An arginine on a loop, with a leucine, an alanine and a tryptophan nearby, gives this site on 4-hydroxy-4-methyl-2-oxoglutarate aldolase a positive charge beside a nonpolar patch. The binder is an antibody Fv. All structures and binding outcomes here are computed, not measured.

Target: MGSEKFPAPVADLCDANASLILTGELRILDPVFQPYGQCRSFSGRVVTMRVLEHNAGLRALLEAPGEGRVLLLDGGGSKRCALIGGTLAEVARRSGWAGAVVNGCVRDVDDVNGCAIGVRALASNPRKPGKRGATEMHVDVDVGGAVVRDGEWLYTDSDGIIVCDREIYG

Starting design: VH: EVQLVQSGAEVKKPGSSVKVSCKASGGTLSINAISWVRQAPGQGLEWMGGIYAILGYTNYAQKFQGRVTITADESTSTAYMELSSLRSEDTAVYYCARSGLLDPYLESWGQGTLVTVSS VL: NFMLTQPHSVSESPGKTVTISCTRSSGPISSRIRYWYQQRPGSAPTTVIYRGDKLASGVPDRFSGSIDSSSNSASLTISGLKTEDEADYYCQSYDSSTSNWVFGGGTKLTVL

A model of the two together, with the target as the first chain:
């Protein structure tokens, strides 16, 4: 269920598209994310969401058909609570999301790691998120040292995470 | 199948406000994401703003920032758009449209509400 | 900030193929959400294309959407043109830097 189709390894994508790195169209995120979930490699078009220490409405969003997309959940880098746990990882898998990249924390790590989906996060934290707060959808987010825009392409494997404003090939 | 029914036409004086309603039927998430789009006579479509009620998120086009307020009442499945400090240039047909949570395409449109601003 | 530029009008005979372009002034069109709407005279708009190339429910498959990254444009193509296709057509894209949905200026399609 993770991915039926894999692009080239992220390193090969960077080598084949080196000119796009020079122009800033292809960006390599800072190596600050830890892998979670069973899928160590995933890619897809990004849906951006920005929150601070809450996940109100996130279940309903993840229950919508993911169609192989990647949620980029920008929690502002806060490590004071988790944003996604085992239940939401399973919702995302069931709904056809390729994975999530979280600028924040996850919880229920053993459950998340038993789920056939890919998750990247800064760390784990056992504290649950708040129930209310400001939410922004489809906004530019500054994550891992790069601006990531809604609808861009994201690719990740064990070497790292890259984002490009166009679909790329190795 | 979501149907959106808007309030009736209004005639307003410059400097006043108008509040247009958009009532949804045919689904449990019918007002979760509603956009407002206007069309001046003989002109194209112009996005004004939208509300993602389930997320508590409202977004306004820069041109209307400070003049437009978009709200939703989940108990009546009704969204509202209020435009203040009306000018003659605000004469237009105002549409509400339902969009998806993951994609802001406008899948269902209301019938439109003509607002005429004249002295 | 960006603009979406469409031709003001296009015309073509029944049975032929017409293409309506939509050019984005800055930022790549391929990475942004793209939609096409049809508006017949006196009616509310209806969705034709979503996500650049997907047909909305009930839209005939003679309608199609495409992207040309080299010209930074999207296109709506209507083959087997029918008189009922006579309408105004609008493209839409999203500006994530300002959180605004931007419409093109519209294209009047005349079927002669």
């Amino acid at each position: 269920m993770g991915s039926e189709k894999f692009p080239a390894p992220v390193a090969d994508l960077c080598d084949a598209n080196a000119s796009l790195i020079l122009t800033g169209e292809l960006r390599i995120l800072d190596p600050v994310f830890q892998p979670y979930g069973q899928c160590r490699s995933f890619s897809g078009r990004v849906v951006t969401m920005r929150v601070l220490e809450h996940n109100a409405g996130l279940r309903a969003l993840l229950e919508a058909p993911g169609e192989g997309r990647v949620l980029l959940l920008d929690g502002g880098g806060s490590k004071r609570c988790a944003l996604i746990g085992g239940t939401l990882a399973e919702v995302a898998r069931r709904s056809g999301w390729a994975g999530a990249v979280v600028n924040g924390c996850v919880r229920d790590v053993d459950d998340v790691n038993g789920c056939a989906i890919g998750v990247r996060a800064l760390a784990s934290n056992p504290r649950k998120p708040g129930k209310r707060g400001a939410t922004e959808m489809h906004v530019d987010v500054d994550v891992g040292g790069a601006v990531v825009r809604d609808g861009e392409w994201l690719y990740t494997d064990s070497d790292g995470i890259i984002v490009c404003d166009r679909e790329i090939y190795g | 199948e979501v149907q959106l029914v808007q309030s009736g036409a209004e005639v307003k004086k410059p400097g006043s406000s108008v509040k247009v309603s958009c009532k949804a039927s045919g689904g449990t998430l019918s007002i979760n994401a509603i956009s407002w789009v206007r069309q001046a006579p003989g002109q194209g479509l112009e996005w004004m703003g939208g509300i993602y009620a389930i997320l508590g998120y409202t977004n306004y086009a820069q041109k209307f920032q400070g003049r437009v307020t978009i709200t939703a009442d989940e108990s009546t499945s009704t969204a509202y758009m209020e435009l203040s400090s009306l000018r003659s240039e605000d004469t237009a047909v105002y549409y509400c449209a339902r969009s998806g949570l993951l994609d802001p395409y406008l899948e269902s449109w209301g019938q439109g509400t003509l607002v005429t601003v004249s002295s | 900030n960006f603009m979406l530029t469409q031709p003001h009008s296009v015309s073509e005979s029944p049975g032929k193929t017409v293409t309506i372009s939509c050019t984005r002034s800055s930022g790549p069109i391929s990475s942004r959400i793209r939609y096409w709407y049809q508006q017949r005279p006196g009616s509310a708009p209806t969705t034709v294309i979503y996500r650049g190339d997907k047909l909305a429910s009930g839209v005939p498959d003679r309608f199609s959407g495409s992207i040309d990254s080299s010209s930074n444009s999207a296109s709506l193509t209507i083959s087997g043109l029918k008189t009922e296709d006579e309408a105004d057509y609008y493209c839409q894209s999203y500006d994530s830097s300002t959180s605004n949905w931007v419409f093109g200026g519209g294209t009047k399609l005349t079927v002669l």

Binder residues carry H: or L: for the heavy or light chain, and target residues have no prefix. Numbering is sequential along each chain, not by an antibody scheme. The parent sequence is always the best design so far.

## Variant 1: CDR-H3

H:L102D replaces a leucine lying against L61, A64, R69 and W97. With this mutation, predicted affinity rises, and the variant becomes the parent sequence.

The aspartate gives up L61 and W97 but forms a salt bridge and a backbone hydrogen bond with R69, which probably outweigh the lost packing.

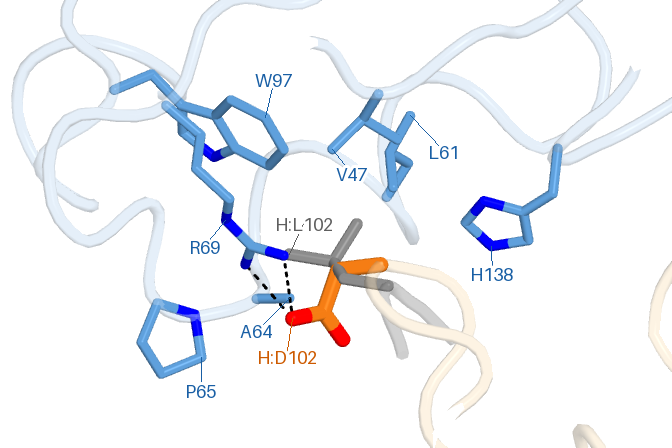
H:L102D near L61, A64, R69 and W97, with the old side chain gray, the new one orange and target residues blue. The close-ups each come from a single predicted structure, whose polar contacts are dashed; only those that persist from model to model count as bonds in the text.

## Variant 2: Adjacent aspartates

H:D102L and H:D103E change two aspartates that each pair with R69. The result is a loss of predicted binding relative to the parent sequence.

The restored leucine regains L61 and W97, and the glutamate maintains its position's salt bridge. Losing the charge pair at H:102 may explain the drop, though the glutamate could contribute.

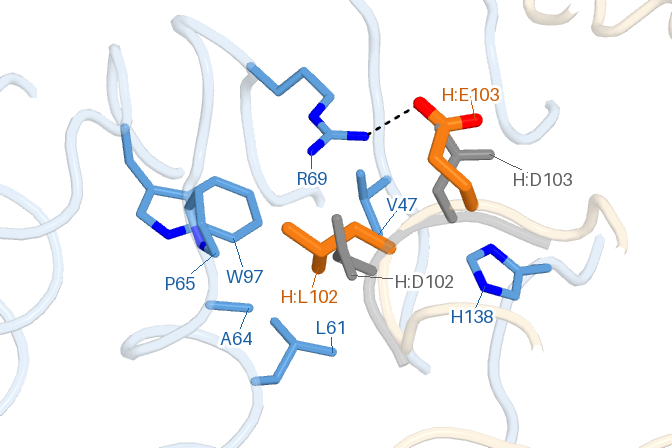
H:D102L and H:D103E beside L61, R69 and W97.

## Variant 3: CDR-H2 and CDR-H3

H:D102L and H:D103E again replace the partners of R69, now alongside H:L55F and H:P104T, whose old residues touch T135 and H138 respectively. Our model estimates that the combination boosts binding, and all four mutations enter the parent sequence.

H:F55 spreads across M49, G57, T135 and M137, while H:T104 stays against H138. H:L102 makes a backbone hydrogen bond to R69, and H:E103 keeps the salt bridge despite lying near E67. Only H:L55F and H:P104T distinguish this from variant 2, so they share the credit. Aromatic packing against the methionines is a plausible reason.

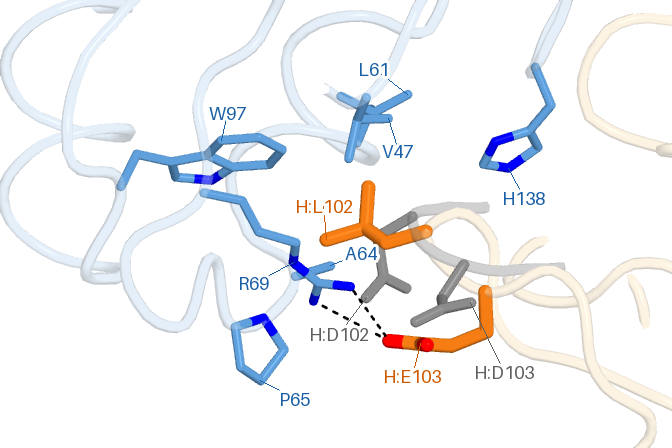
H:D102L and H:D103E with L61, R69, W97 and H138.

## Variant 4: H:L101 and the light chain

H:L101D and L:Y94M alter residues that hydrogen-bond to H138. L:S30Y replaces a serine grazing D165 and R166, and L:S31F one bonded to the D165 backbone. When these are modeled, the complex is strongly destabilized.

No reliable pose emerges, so contacts cannot explain the loss.

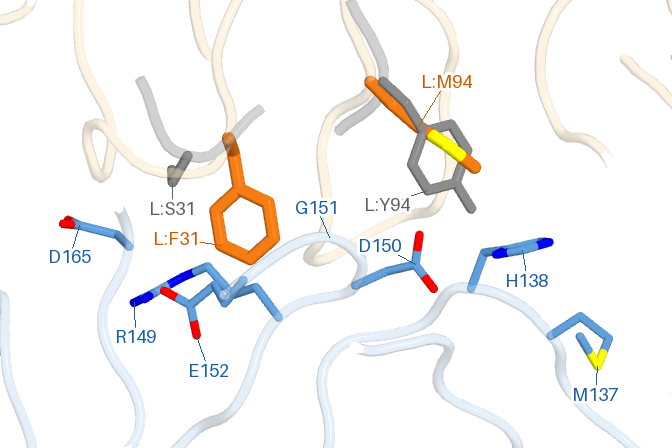
L:S31F and L:Y94M laid onto the parent's pose, near H138 and D165.

## Variant 5: Four loops

H:Y57K changes a contact with E136 and M137, H:L101Y a backbone partner of H138, L:R51H a salt bridge to E67, and L:S96H a contact with V139 and D140. On evaluation, this binder is predicted to bind about as strongly as the parent sequence, which is retained.

The pose shifts. H:Y101 meets P65 and R69, L:H51 hydrogen-bonds to R45, L:H96 bonds to the H138 backbone, and H:K57 only brushes T135. The new contacts seem to offset the lost ones.

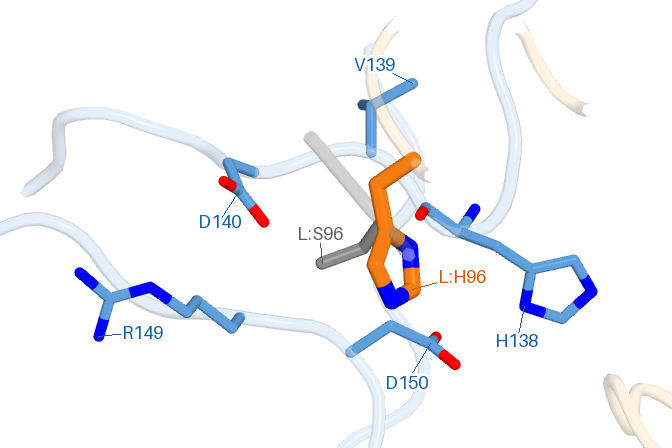
L:S96H near H138, V139 and D140.

## Variant 6: Methionine at H:103

H:E103M removes the acid that pairs with R69 and sits near E67. With this mutation, predicted affinity falls sharply.

Methionine rests against H138 instead. The salt bridge is apparently worth much more than this packing and any relief from E67's like charge.

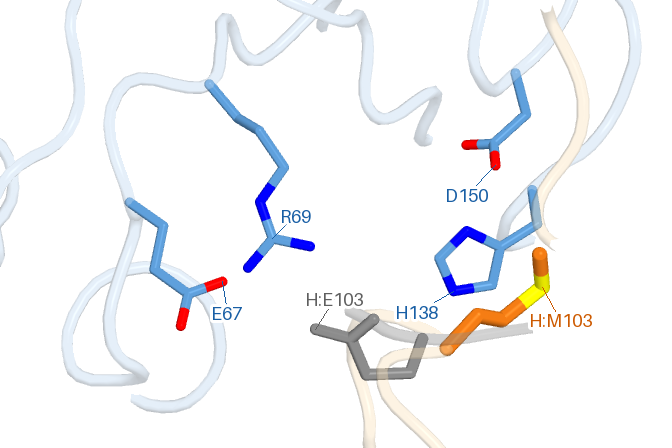
H:E103M among E67, R69 and H138.

## Variant 7: Branched side chains and a shorter acid

H:F55I replaces the ring on M49, G57, T135 and M137. H:E103D, H:T104I and L:I33V change residues touching R69, H138 and R45, respectively. Computed binding shows a large loss against the parent sequence.

The aspartate still pairs with R69, but H:I55 misses M49, L:V33 leaves R45, and H:L102 loses its backbone bond. Shorter side chains may loosen the fit, though no single mutation can be blamed.

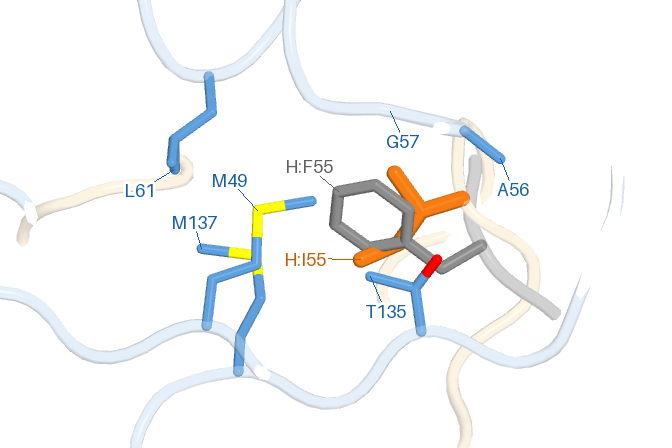
H:F55I beside M49, G57, T135 and M137.

## Variant 8: CDR-L3

L:S97Y enlarges a serine that only skims D140. Our model estimates that binding is essentially unchanged, and the serine stays.

The tyrosine leans on D140, while L:I33 loses contact with R45. This position seems to have room for a ring without rewarding it.

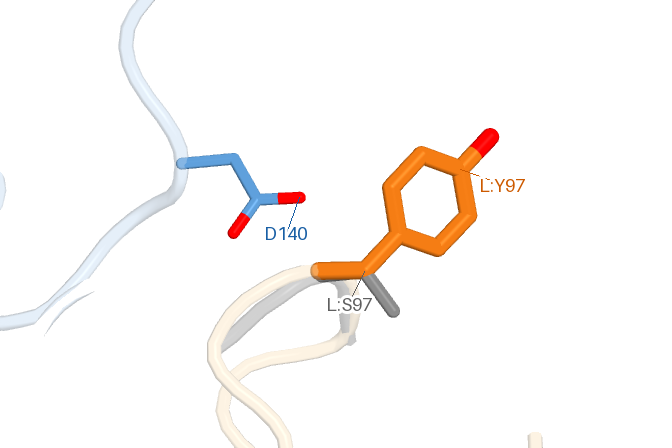
L:S97Y next to D140.

## Variant 9: Light-chain tyrosines

L:S30Y changes the serine at the fringe of D165 and R166. L:Y94Q replaces a ring that lies against H138 and hydrogen-bonds to its backbone. When the pair is modeled, the complex is greatly destabilized.

L:Y30 settles against D165 and R166, but L:Q94 scarcely reaches H138. Losing that hold is the likelier cause, although the mutations are not tested separately.

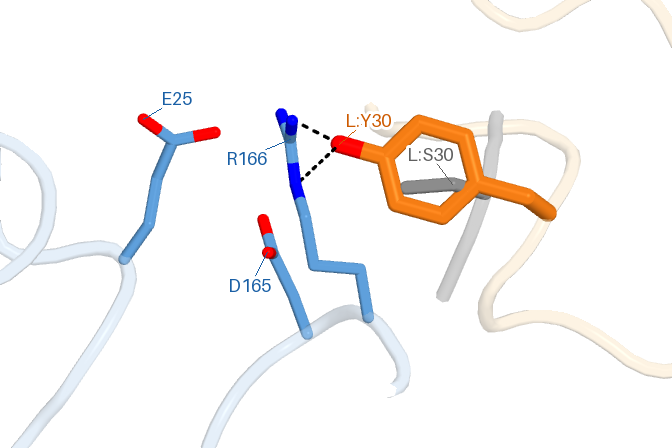
L:S30Y with D165 and R166.

## Variant 10: Phenylalanine at H:102

H:L102F puts a ring where leucine meets L61, A64, R69 and W97. This binder is expected to bind far more weakly than the parent sequence.

Its placement on the target is uncertain, so crowding by the ring is only a guess.

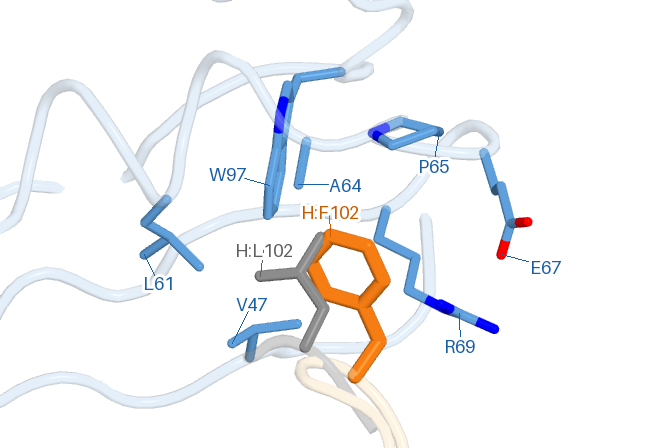
H:L102F near L61, A64, R69 and W97.

## Variant 11: Both chains

H:Y57L and H:L101S alter contacts along E136, M137 and H138. L:R32E reverses a charge near R149, and L:S96V replaces a hydrogen-bond partner of D140. With these mutations, predicted affinity drops steeply.

An acid facing R149 looks sensible in isolation, but without a trustworthy pose, contacts offer no explanation of the combined result.

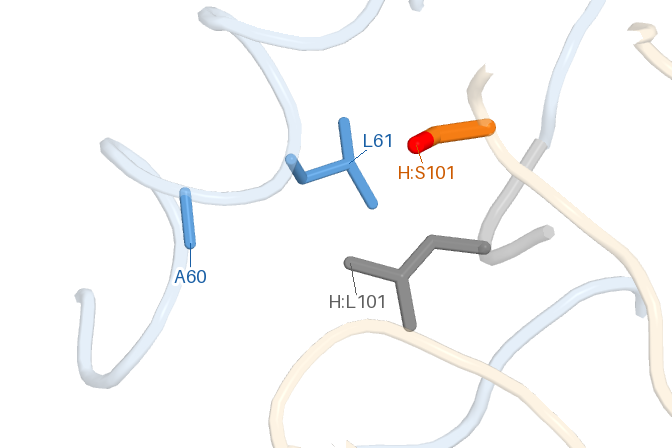
H:L101S laid onto the parent's pose, beside A60 and L61.

## Variant 12: Asparagine at H:103

H:E103N exchanges the acidic partner of R69 for a neutral amide. The result is a loss of computed binding relative to the parent sequence.

Asparagine makes only glancing contact with H138. Together with variant 6, this suggests that the position needs negative charge, and that polarity alone is insufficient.

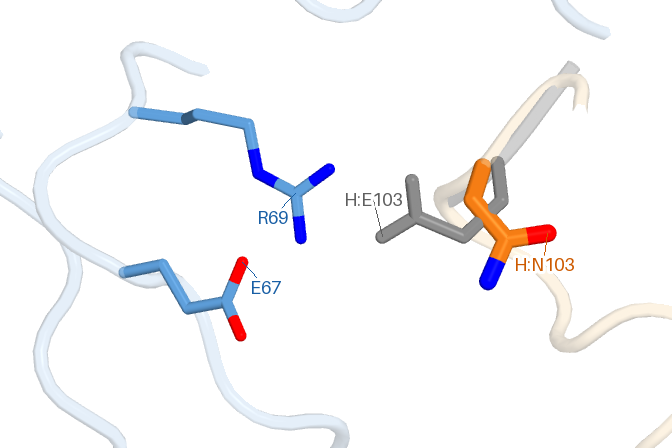
H:E103N with E67 and R69.

## Variant 13: Tryptophan at H:102

H:L102W enlarges the leucine that sits against L61, A64, R69 and W97. Our model estimates that it greatly diminishes binding.

Tryptophan reaches V47, L71 and M137 and hydrogen-bonds to the L61 backbone, but no longer packs against A64 or R69. Extra contacts need not mean a better fit: since leucine and aspartate are accepted and both rings fare badly, bulk is the probable problem.

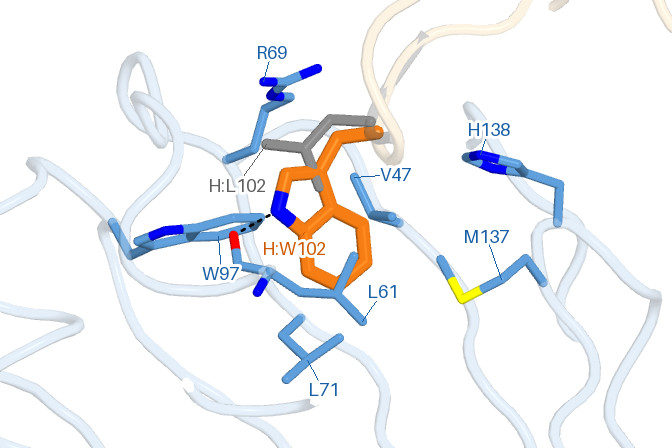
H:L102W among V47, L61, L71, W97 and M137.

## Variant 14: H:I54 and H:T104

H:I54N changes a residue lightly touching G57 and A60, and H:T104L one resting on H138. In the model, the complex is markedly destabilized.

H:N54 still grazes A60 and H:L104 still meets H138, but H:Y52 loses M137 and H138, and H:F55 loses M49. The harm may be indirect, through displaced CDR-H2 aromatics.

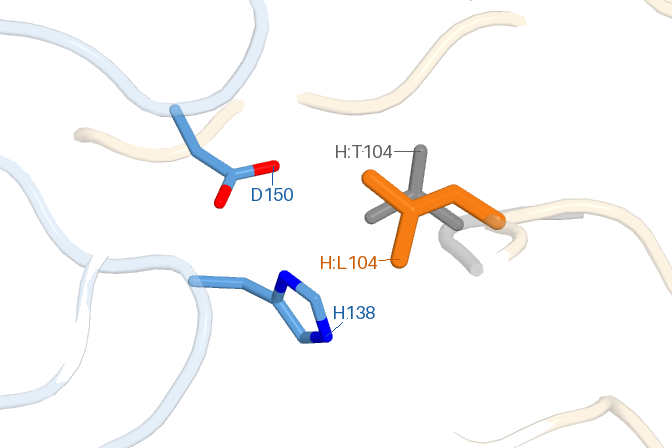
H:T104L near H138 and D150.

## Variant 15: CDR-H3 and CDR-L3

H:L102F changes the leucine beside R69 and W97, H:T104S and L:Y94E change neighbors of H138, and L:S96D changes a partner of D140. This binder is predicted to bind much more weakly than the parent sequence.

There is no dependable pose to interpret. H:L102F is damaging alone and could suffice, so little can be concluded about the others.

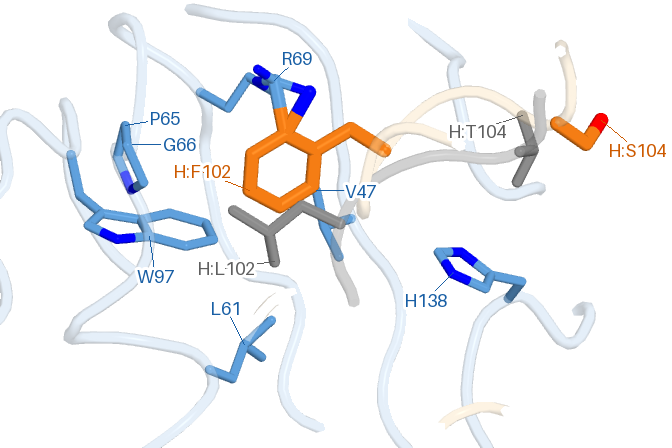
H:L102F and H:T104S with L61, R69, W97 and H138.

## Variant 16: CDR-H1 and CDR-L1

H:N32S and L:R34V replace residues with no persistent target contact in the parent sequence. With this pair, predicted affinity rises substantially, and both mutations are kept.

Neither new residue steadily touches the target, so direct contacts do not explain the gain. L:R34 lies near R45 in the starting design, and removing its charge may ease repulsion. Either mutation might also help its loop settle.

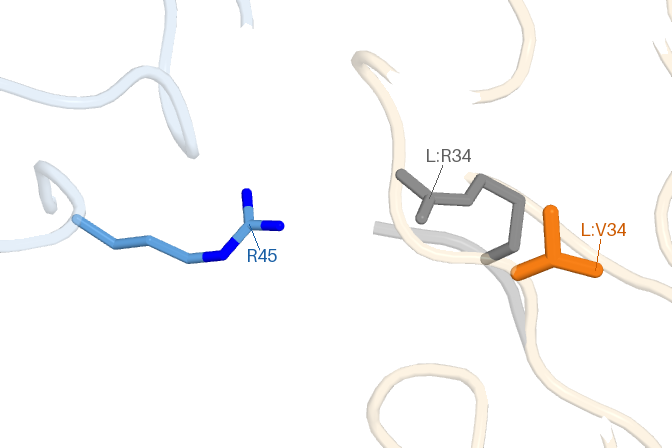
L:R34V and the target's R45.

## What the target wants

Variant 16 is the best design overall and is predicted to bind far better than the start. It carries H:N32S, H:L55F, H:D103E, H:P104T and L:R34V.

Final design: VH: EVQLVQSGAEVKKPGSSVKVSCKASGGTLSISAISWVRQAPGQGLEWMGGIYAIFGYTNYAQKFQGRVTITADESTSTAYMELSSLRSEDTAVYYCARSGLLETYLESWGQGTLVTVSS VL: NFMLTQPHSVSESPGKTVTISCTRSSGPISSRIVYWYQQRPGSAPTTVIYRGDKLASGVPDRFSGSIDSSSNSASLTISGLKTEDEADYYCQSYDSSTSNWVFGGGTKLTVL

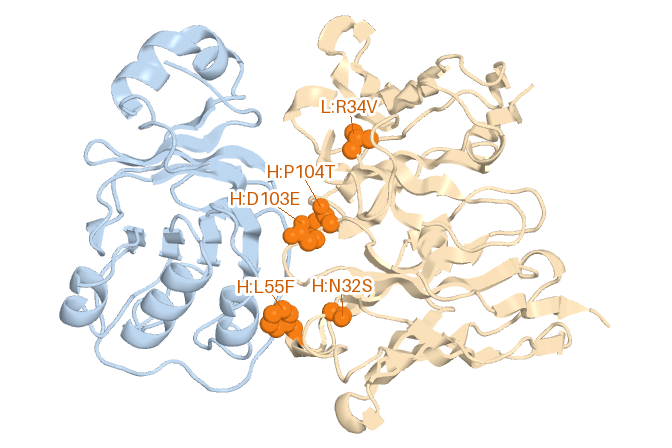
The final complex, with the target pale blue, the binder pale orange and side chains that differ from the start as orange spheres.

The predictions favor an acid at H:103 to pair with R69, next to a modestly sized residue at H:102. Leucine there covers L61, A64 and W97, while aspartate, preferred in the starting background, adds a salt bridge.

With less certainty, because the mutations come in groups, they favor phenylalanine at H:55 against M49 and M137, with threonine at H:104 and tyrosine at L:94 around H138. They also favor serine at H:32 together with valine at L:34, outside the direct contacts. Serine at L:96 supplies hydrogen bonds to D140, though its importance is not isolated.

The changes to avoid, according to the model, are neutral residues at H:103, aromatic bulk at H:102, and combinations that pull the binder's rings away from M49 or H138 without compensating contacts.